Researcher: The target is a DnaJ-class molecular chaperone with a C-terminal zinc finger domain, from Chamaesiphon, and the binder is a nanobody.

The target sequence, possibly only part of the protein: MKSNITLDKSYELFGLTRSASIDEIKSIYRQMAKEIHPDLNPNDVTALDRFNTLNQAYQLLLDAAQSVNNIDPEATDKATANENMDARVDGVRITYIVDPPLSPEDLQLKQEIFASLEKILRRGDFRQAVTTIDLLVRVIPNRNEIVKKQSEVYFKYAQELVNGRRQLNLARTYLKESVKLNPHDPQHWEAVNRQFNRIERLLK

The starting nanobody: QLQLVESGGGLVQAGGSMRLSCAASGTFFVYPDGWHRQAPGKQRELVAKIPDNIIIYDDSVKGRFTISRDNTKNTVYLQMNSLKVEDTAVYYCAARDAGSSGNDYWGQGTQVTVSS

Predicted structure:
């Protein structure tokens, strides 16, 4: 629901200013990822959530720095893939995979669509929101933050359908897709489960 | 009810390749995220895991095995290249509840046999 970190909070999380270089961003990420590693914090029920937030912030910072620094996405893509962080814990290797930075063209498109989505969602036009995010996913596929936005939109549409007691089977479908698109967020799962329970009561 | 359907496996020569897949069906809140294996006379051990943006490999398979996931099909894949005789084992799909940090669900296992 509100698991998406903002660009401003991403800079705050990393302790960086908007003038930060890509190398600084990568260095801080590497340090922070080692500190909050889920395998090193098995008893901390928040470790995975904090790590997911760190990864979202990292992607936002890389995308922003790409726009400012005019960095070739292809070159960064190769370096990012080869320098994905490997850590060794008890005889295993842990690799942290992040998406390559978006091209300036795709970054601008994502920003425009996300801004438009915010307006559409504030108006309660959830059917249009679904159409809008689905188009963005087709243009920029396999992008974690876009897929997680799609999950959020699907949930909000389902919630509206349940609140209006309309098309409850369709609402169930969107809830299922929403979980599939973002299965790791405990707060999201709890929200989805509450709506499923509401649907079950309404269909009795 | 929850079903974990593993496919792939079988006999392959050393140096060969094989792809395993595991699809979860029957429920929407359980998803597969990894593979474990159990060789004869040994304990079940982790091979690869991919819960979100984290990929975890046992040291013995890093660089040879690749795990991936397709959330739309609720399926996890294990591409195994450069197979060695010591990779011979029953490979088990591991799955967990949405939002959880542990694996509570296991497939029936699929045999992988690597001959020299």
């Amino acid at each position: 629901m509100k698991s998406n970190i903002t660009l401003d909070k991403s800079y705050e999380l990393f302790g960086l200013t908007r003038s930060a270089s890509i190398d600084e961003i990568k260095s801080i990420y590497r340090q922070m990822a080692k500190e909050i590693h889920p395998d090193l914090n098995p008893n901390d029920v928040t470790a995975l959530d904090r790590f997911n937030t760190l990864n979202q912030a990292y992607q936002l910072l890389l995308d922003a720095a790409q726009s400012v620094n005019n960095i070739d996405p292809e070159a960064t893509d190769k370096a990012t893939a080869n320098e994905n962080m490997d850590a060794r814990v008890d005889g295993v290797r842990i690799t942290y995979i992040v998406d390559p930075p978006l091209s300036p063209e795709d970054l601008q498109l994502k920003q425009e669509i996300f801004a438009s989505l915010e307006k559409i969602l504030r108006r309660g036009d959830f059917r249009q929101a679904v159409t809008t995010i689905d188009l963005l996913v087709r243009v920029i596929p396999n992008r974690n933050e876009i897929v997680k936005k799609q999950s959020e939109v699907y949930f909000k549409y389902a919630q509206e359908l349940v609140n209006g007691r309309r098309q409850l089977n369709l609402a169930r479908t969107y809830l299922k897709e929403s979980v599939k698109l973002n299965p790791h967020d405990p707060q999201h799962w709890e929200a989805v489960n509450r709506q499923f329970n509401r649907i079950e009561r309404l269909l009795k | 009810q929850l079903q974990l359907v593993e496919s792939g496996g079988g006999l392959v020569q050393a140096g060969g390749s094989m792809r395993l897949s595991c699809a979860a069906s029957g429920t929407f809140f359980v998803y597969p995220d990894g593979w474990h294996r159990q060789a004869p006379g040994k304990q079940r051990e982790l091979v690869a895991k991919i819960p979100d943006n984290i990929i975890i490999y046992d040291d013995s398979v890093k660089g040879r095995f690749t795990i991936s996931r397709d959330n739309t099909k609720n399926t996890v894949y294990l591409q195994m290249n450069s197979l060695k005789v010591e990779d011979t084992a029953v490979y088990y799909c591991a799955a967990r509840d949405a939002g959880s940090s542990g694996n509570d669900y296991w497939g029936q296992g699929t045999q992988v046999t690597v001959s020299s």

How does it sit on the target?

Modeller: The prediction cannot place it reliably. All structures and outcomes here are computed, with no assay behind them. Each design is compared with the incumbent, the best so far, and residues are numbered sequentially along each chain rather than by an antibody scheme.

Researcher: Suppose the nanobody carries G99H, in CDR3. Is it predicted to be a poorer binder?

Modeller: Yes, a poorer one. Histidine puts a ring where glycine has no side chain, but neither design has a dependable pose, so contacts cannot explain the drop.

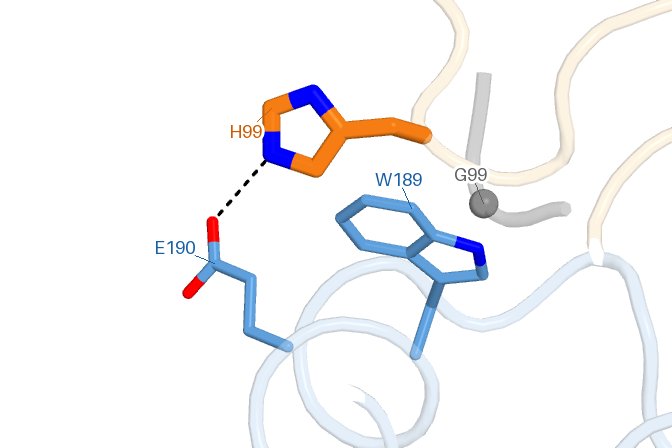
G99H near target W189 and E190, with the old binder overlaid on the new pose; close-ups show old side chains in gray, new ones in orange and target residues in blue. In every panel, a dashed line is a polar contact in that particular model; the discussion ignores those that don't recur across predictions.

Researcher: Is predicted binding lower or higher after G99L?

Modeller: Lower. Leucine is hydrophobic and has no ring, yet it also loses to glycine. The placement stays uncertain.

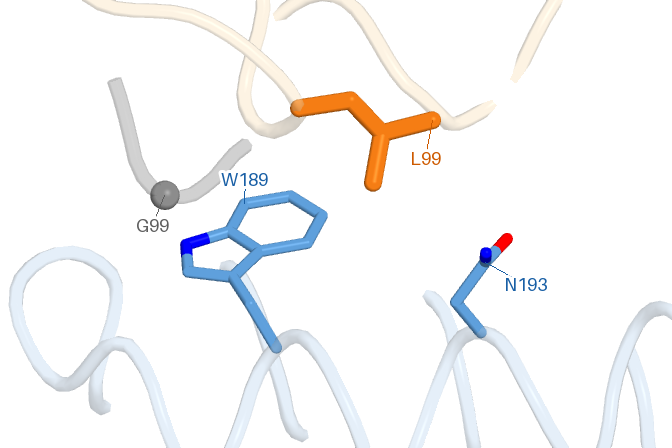
G99L near target W189 and N193, with the old binder overlaid on the new pose.

Researcher: True or false: with P32A in CDR1 and P51N in CDR2, modelled binding falls below the incumbent's.

Modeller: True. Removing prolines may loosen both loops, but there is no reliable pose, and neither swap can be blamed individually.

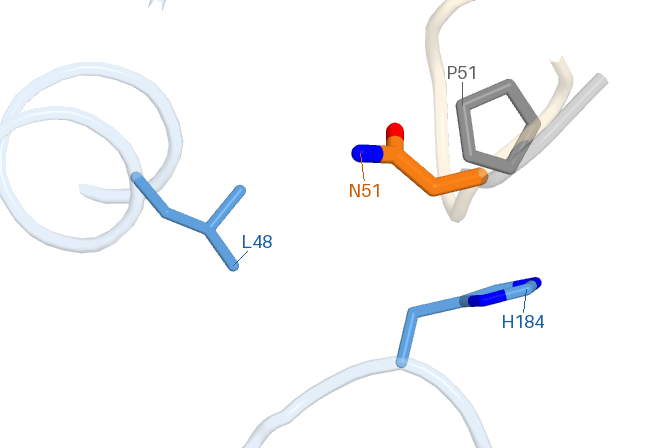
P51N with target L48 and H184.

Researcher: Suppose we pair F28Y in CDR1 with I56P in CDR2. Do you expect a poorer binder?

Modeller: Yes. One swap adds a hydroxyl to a ring, while the other restricts the backbone and removes a hydrogen bond donor. With the pose unsettled, the cause stays open.

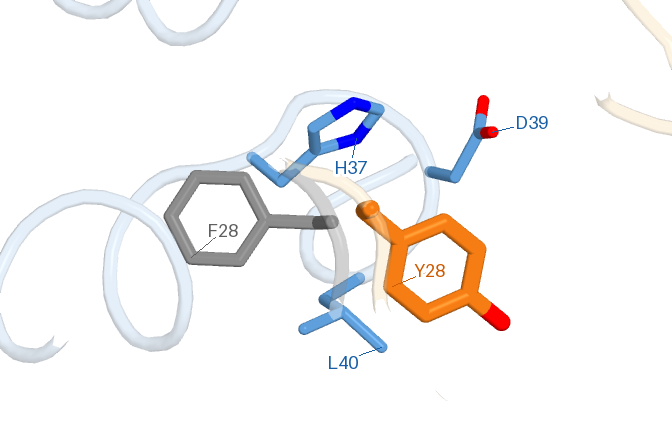
F28Y near target H37, D39 and L40, with the old binder overlaid on the new pose.

Researcher: Does G99Y make computed binding lower or higher?

Modeller: Lower, again without a trustworthy placement. Histidine, leucine and tyrosine all lose to glycine, which suggests that this position needs its small size or backbone freedom.

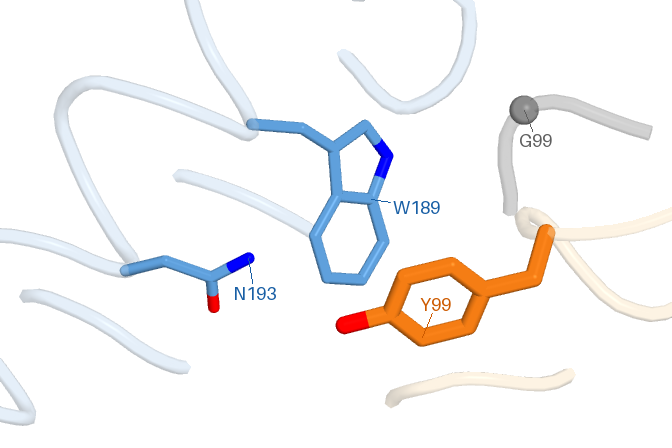
G99Y near target W189 and N193, with the old binder overlaid on the new pose.

Researcher: True or false: F29L, in CDR1, weakens predicted binding.

Modeller: True, so the starting design remains the incumbent. Leucine keeps the hydrophobic character but gives up the broad aromatic face. That may matter, though neither pose is firm enough to show it.

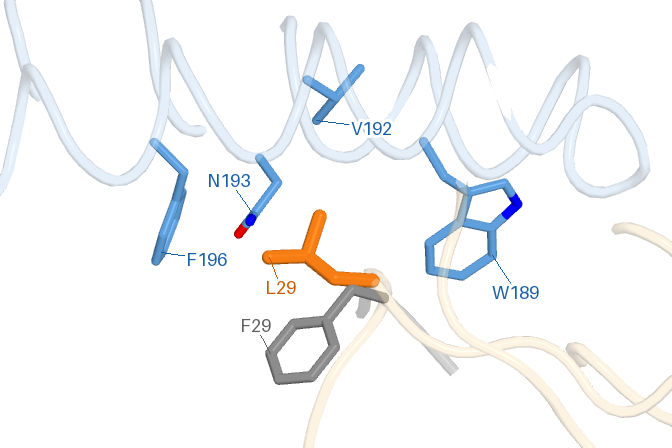
F29L with target W189, V192, N193 and F196.

Researcher: Suppose CDR2 carries Y57E. Is the binder predicted to be poorer?

Modeller: No, far better, and this becomes the incumbent. The nanobody now takes a definite pose, with its E57 making a backbone-to-backbone hydrogen bond to R93 in a target strand. That bond needs no particular side chain, so one possibility is that the bulky tyrosine obstructs an arrangement that the slimmer, flexible glutamate allows.

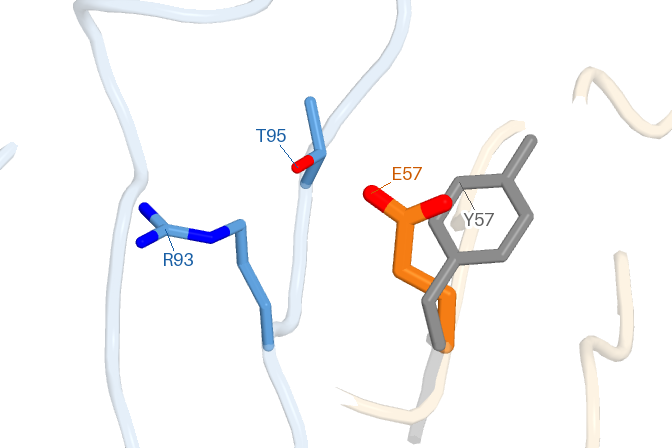
Y57E with target R93 and T95.

Researcher: With that swap kept, is modelled binding lower or higher after N53R, also in CDR2?

Modeller: Higher, and the swap is carried forward. The asparagine lies against target Y96 and N144, hydrogen bonding to N144 and, backbone to backbone, to I97. Arginine keeps that backbone bond, adds another hydrogen bond to the I97 backbone, rests against I97 and N144, and forms a salt bridge with target D99. Its reach seems to suit this site.

Elsewhere, binder K49 gains a salt bridge to target D39, binder P51 meets the same aspartate, and binder I54 replaces I56 against target I94. The benefit may therefore be spread across the loop.

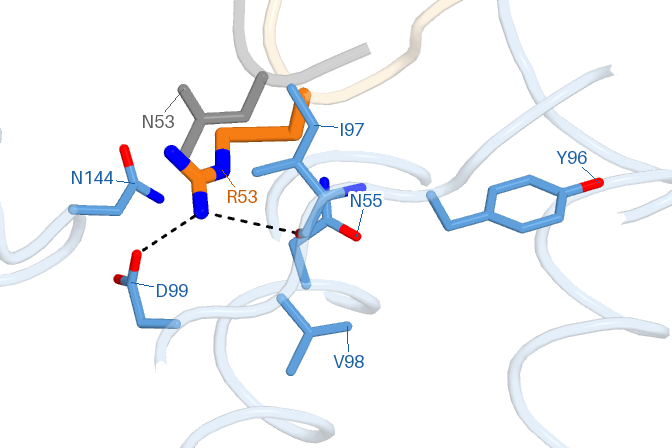
N53R with target N55, Y96, I97, V98, D99 and N144.

Researcher: True or false: with R53L, the nanobody is no longer expected to bind as well as the incumbent.

Modeller: False; it is expected to bind about as well, and arginine stays. Leucine loses the salt bridge to target D99, keeps the backbone pairing with I97, and nestles against target F51, N55 and N144. The charge thus appears dispensable, perhaps because hydrophobic contact compensates.

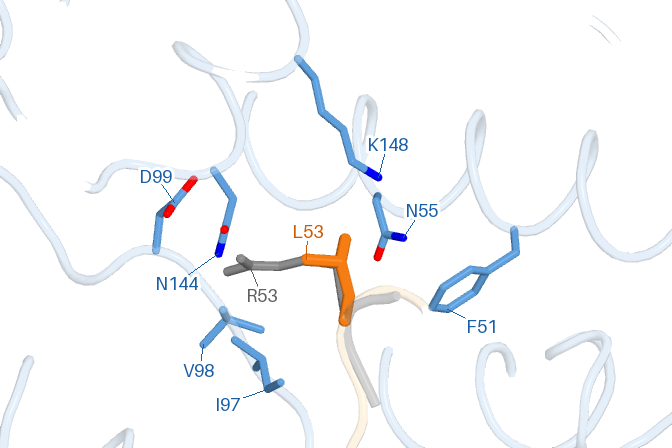
R53L with target F51, N55, I97, V98, D99, N144 and K148.

Researcher: Suppose E57Q is present. Does the prediction give a poorer binder?

Modeller: No, about as good as before, so glutamate stays. In the incumbent, E57 also leans on target R93 and forms a salt bridge with it. Glutamine retains only the backbone bond. This suggests that the large gain from Y57E owes more to replacing tyrosine than to adding a negative charge.

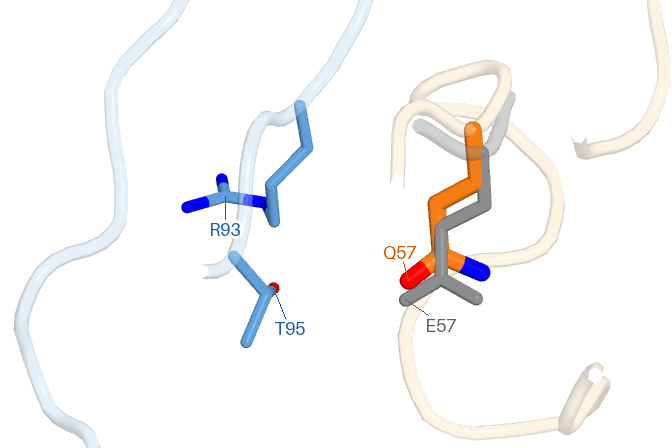
E57Q with target R93 and T95.

Researcher: Is computed binding lower or higher after D52K, in CDR2?

Modeller: Far lower. The aspartate forms a salt bridge with target K148, and touches target H184 with a backbone hydrogen bond as well. Lysine still touches H184 but brings a positive charge close to K148, so repulsion is a likely cause. The pose shifts: binder R96 meets target H184, while binder K49 and P51 lose target D39 and binder I54 loses target H37.

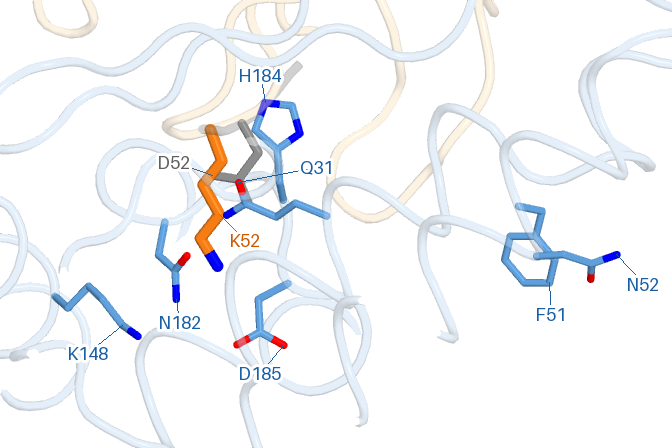
D52K with target Q31, F51, N52, K148, N182, H184 and D185.

Researcher: True or false: D52Y and I55F together, both in CDR2, reduce predicted binding.

Modeller: True, by a large margin, and no reliable pose remains. Tyrosine cannot supply the salt bridge to target K148. The incumbent's I55 pairs its backbone with target T95 and lies against I97, where phenylalanine may fit poorly. Either swap, or both, could be responsible.

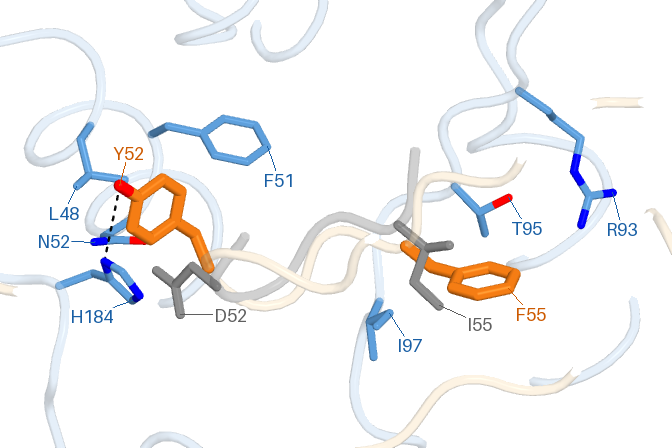
D52Y and I55F with target L48, F51, N52, R93, T95, I97 and H184.

Researcher: Suppose CDR1 carries Y31N. Is that a poorer binder in the model?

Modeller: No, about the same, and the incumbent stands. Tyrosine rests on target V179 and P183, whereas asparagine only grazes P183 and H184. Binder I54 also loses target I94, and binder G99 loses its backbone bond to target P183. These contacts apparently contribute little.

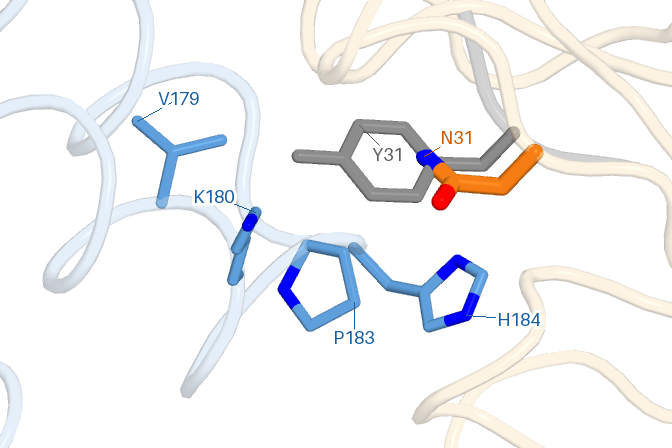
Y31N with target V179, K180, P183 and H184.

Researcher: Is predicted binding lower or higher with P51I and I56R, both in CDR2?

Modeller: Higher, and both join the incumbent. Binder P51 touches target H37 and D39, while isoleucine lies against target H184 instead. At binder position 56, arginine preserves the contact with target V92 and adds a salt bridge to D39, which binder K49 gives up. A long side chain with a charged tip plausibly suits this mix of hydrophobic and acidic neighbours.

Binder R53 also gains target Y96, while binder D52 and I54 stop resting on target H184 and H37, respectively. The credit belongs to the pair, since neither swap appears alone.

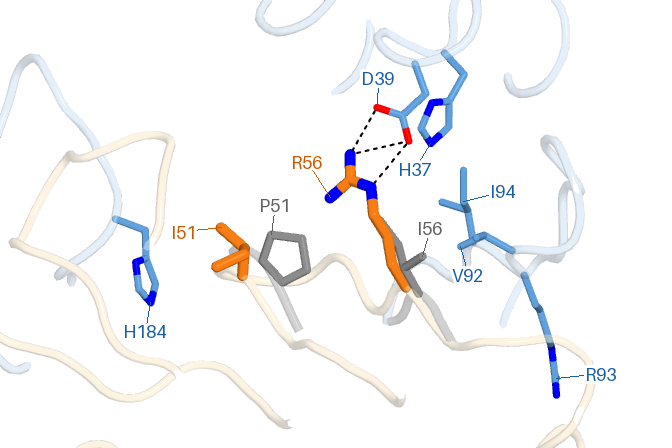
I56R and P51I with target H37, D39, V92, R93, I94 and H184.

Researcher: True or false: adding I50V in CDR2 and R96Q in CDR3 lowers computed binding.

Modeller: False; it is essentially unchanged, and neither is kept. Binder I50 sits against target I97, which the shorter valine hardly reaches. Binder R96 only brushes target H184, and glutamine finds no consistent partner. Little seems to depend on either contact.

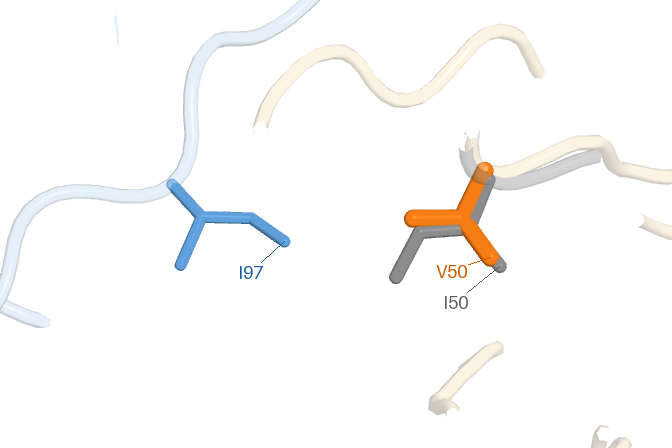
I50V with target I97.

Researcher: Suppose the swap is R53W. Would you expect a poorer binder?

Modeller: Yes, a far poorer one in the prediction. Tryptophan keeps the backbone pairing with target I97, hydrogen bonds to N144, and presses against N144 and K148. It loses arginine's salt bridge to D99, the extra bond to I97, and the packing against Y96 and I97. Elsewhere, binder F28 leaves target W189, while binder R56 and R96 gain target I94 and H184, respectively.

Since leucine is tolerated, lost charge alone cannot explain this. The large, rigid ring probably fits badly.

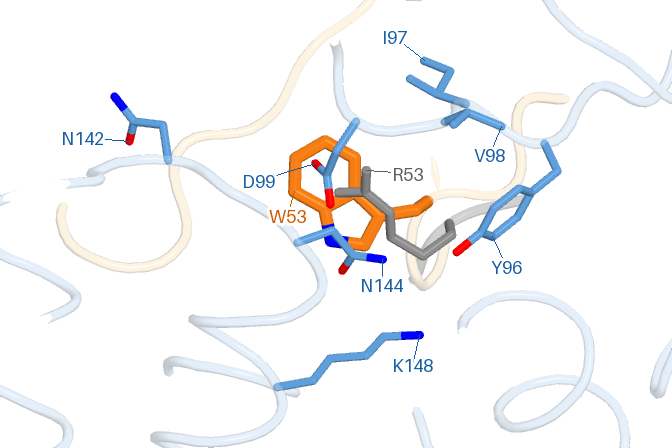
R53W with target Y96, I97, V98, D99, N142, N144 and K148.

Researcher: Is modelled binding lower or higher after Y31V in CDR1 and G102V in CDR3?

Modeller: Neither; essentially the same, so the incumbent holds. Binder Y31 touches target V179, K180 and P183, and valine keeps only P183. Binder position 102 has no lasting contact either way. Binder F29 gains target F196, and binder D52 gains a backbone hydrogen bond to target H184. Binder F28 again leaves target W189, so that loss alone is unlikely to explain R53W.

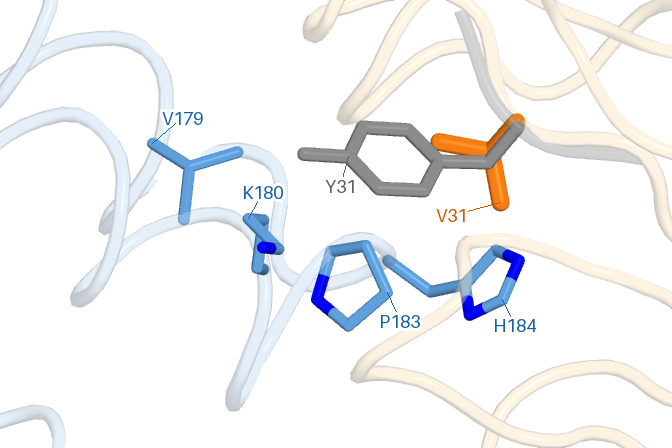
Y31V with target V179, K180, P183 and H184.

Researcher: Which design ranks best overall?

Modeller: The one carrying P51I, N53R, I56R and Y57E. It is predicted to bind far better than the start, with moderate confidence in its interface.

Its sequence: QLQLVESGGGLVQAGGSMRLSCAASGTFFVYPDGWHRQAPGKQRELVAKIIDRIIREDDSVKGRFTISRDNTKNTVYLQMNSLKVEDTAVYYCAARDAGSSGNDYWGQGTQVTVSS

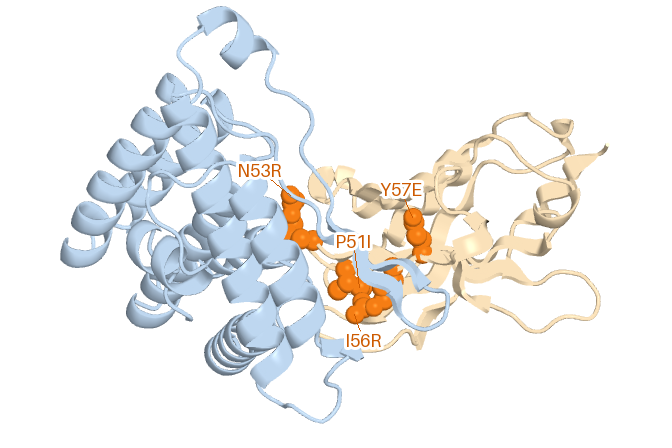
The whole final complex, with the target pale blue, the binder pale orange and side chains that differ from the start as orange spheres.

Researcher: What does this target want from a binder?

Modeller: The predictions favor a CDR2 that runs along the target's strand and adjoining loop, with binder R53, I55 and E57 bonding backbone to backbone with target I97, T95 and R93. Framework D59 extends this pairing to target G91 and forms a salt bridge with target R88. On the target's helical surface, binder F28, F29 and A98 gather around W189.

For binder side chains, they favor aspartate at 52 facing target K148, arginine or leucine at 53, and glutamate or glutamine at 57. They also favor isoleucine at 51 together with arginine at 56, which reaches target D39. Phenylalanine at 29 and glycine at 99 are preferred, though that evidence comes from designs with uncertain poses. Binder positions 31, 50, 96 and 102 tolerate the swaps tried.

The predictions argue against lysine at 52, tryptophan at 53, tyrosine at 57 and bulk at 99, and against the pairs D52Y with I55F, P32A with P51N, and F28Y with I56P.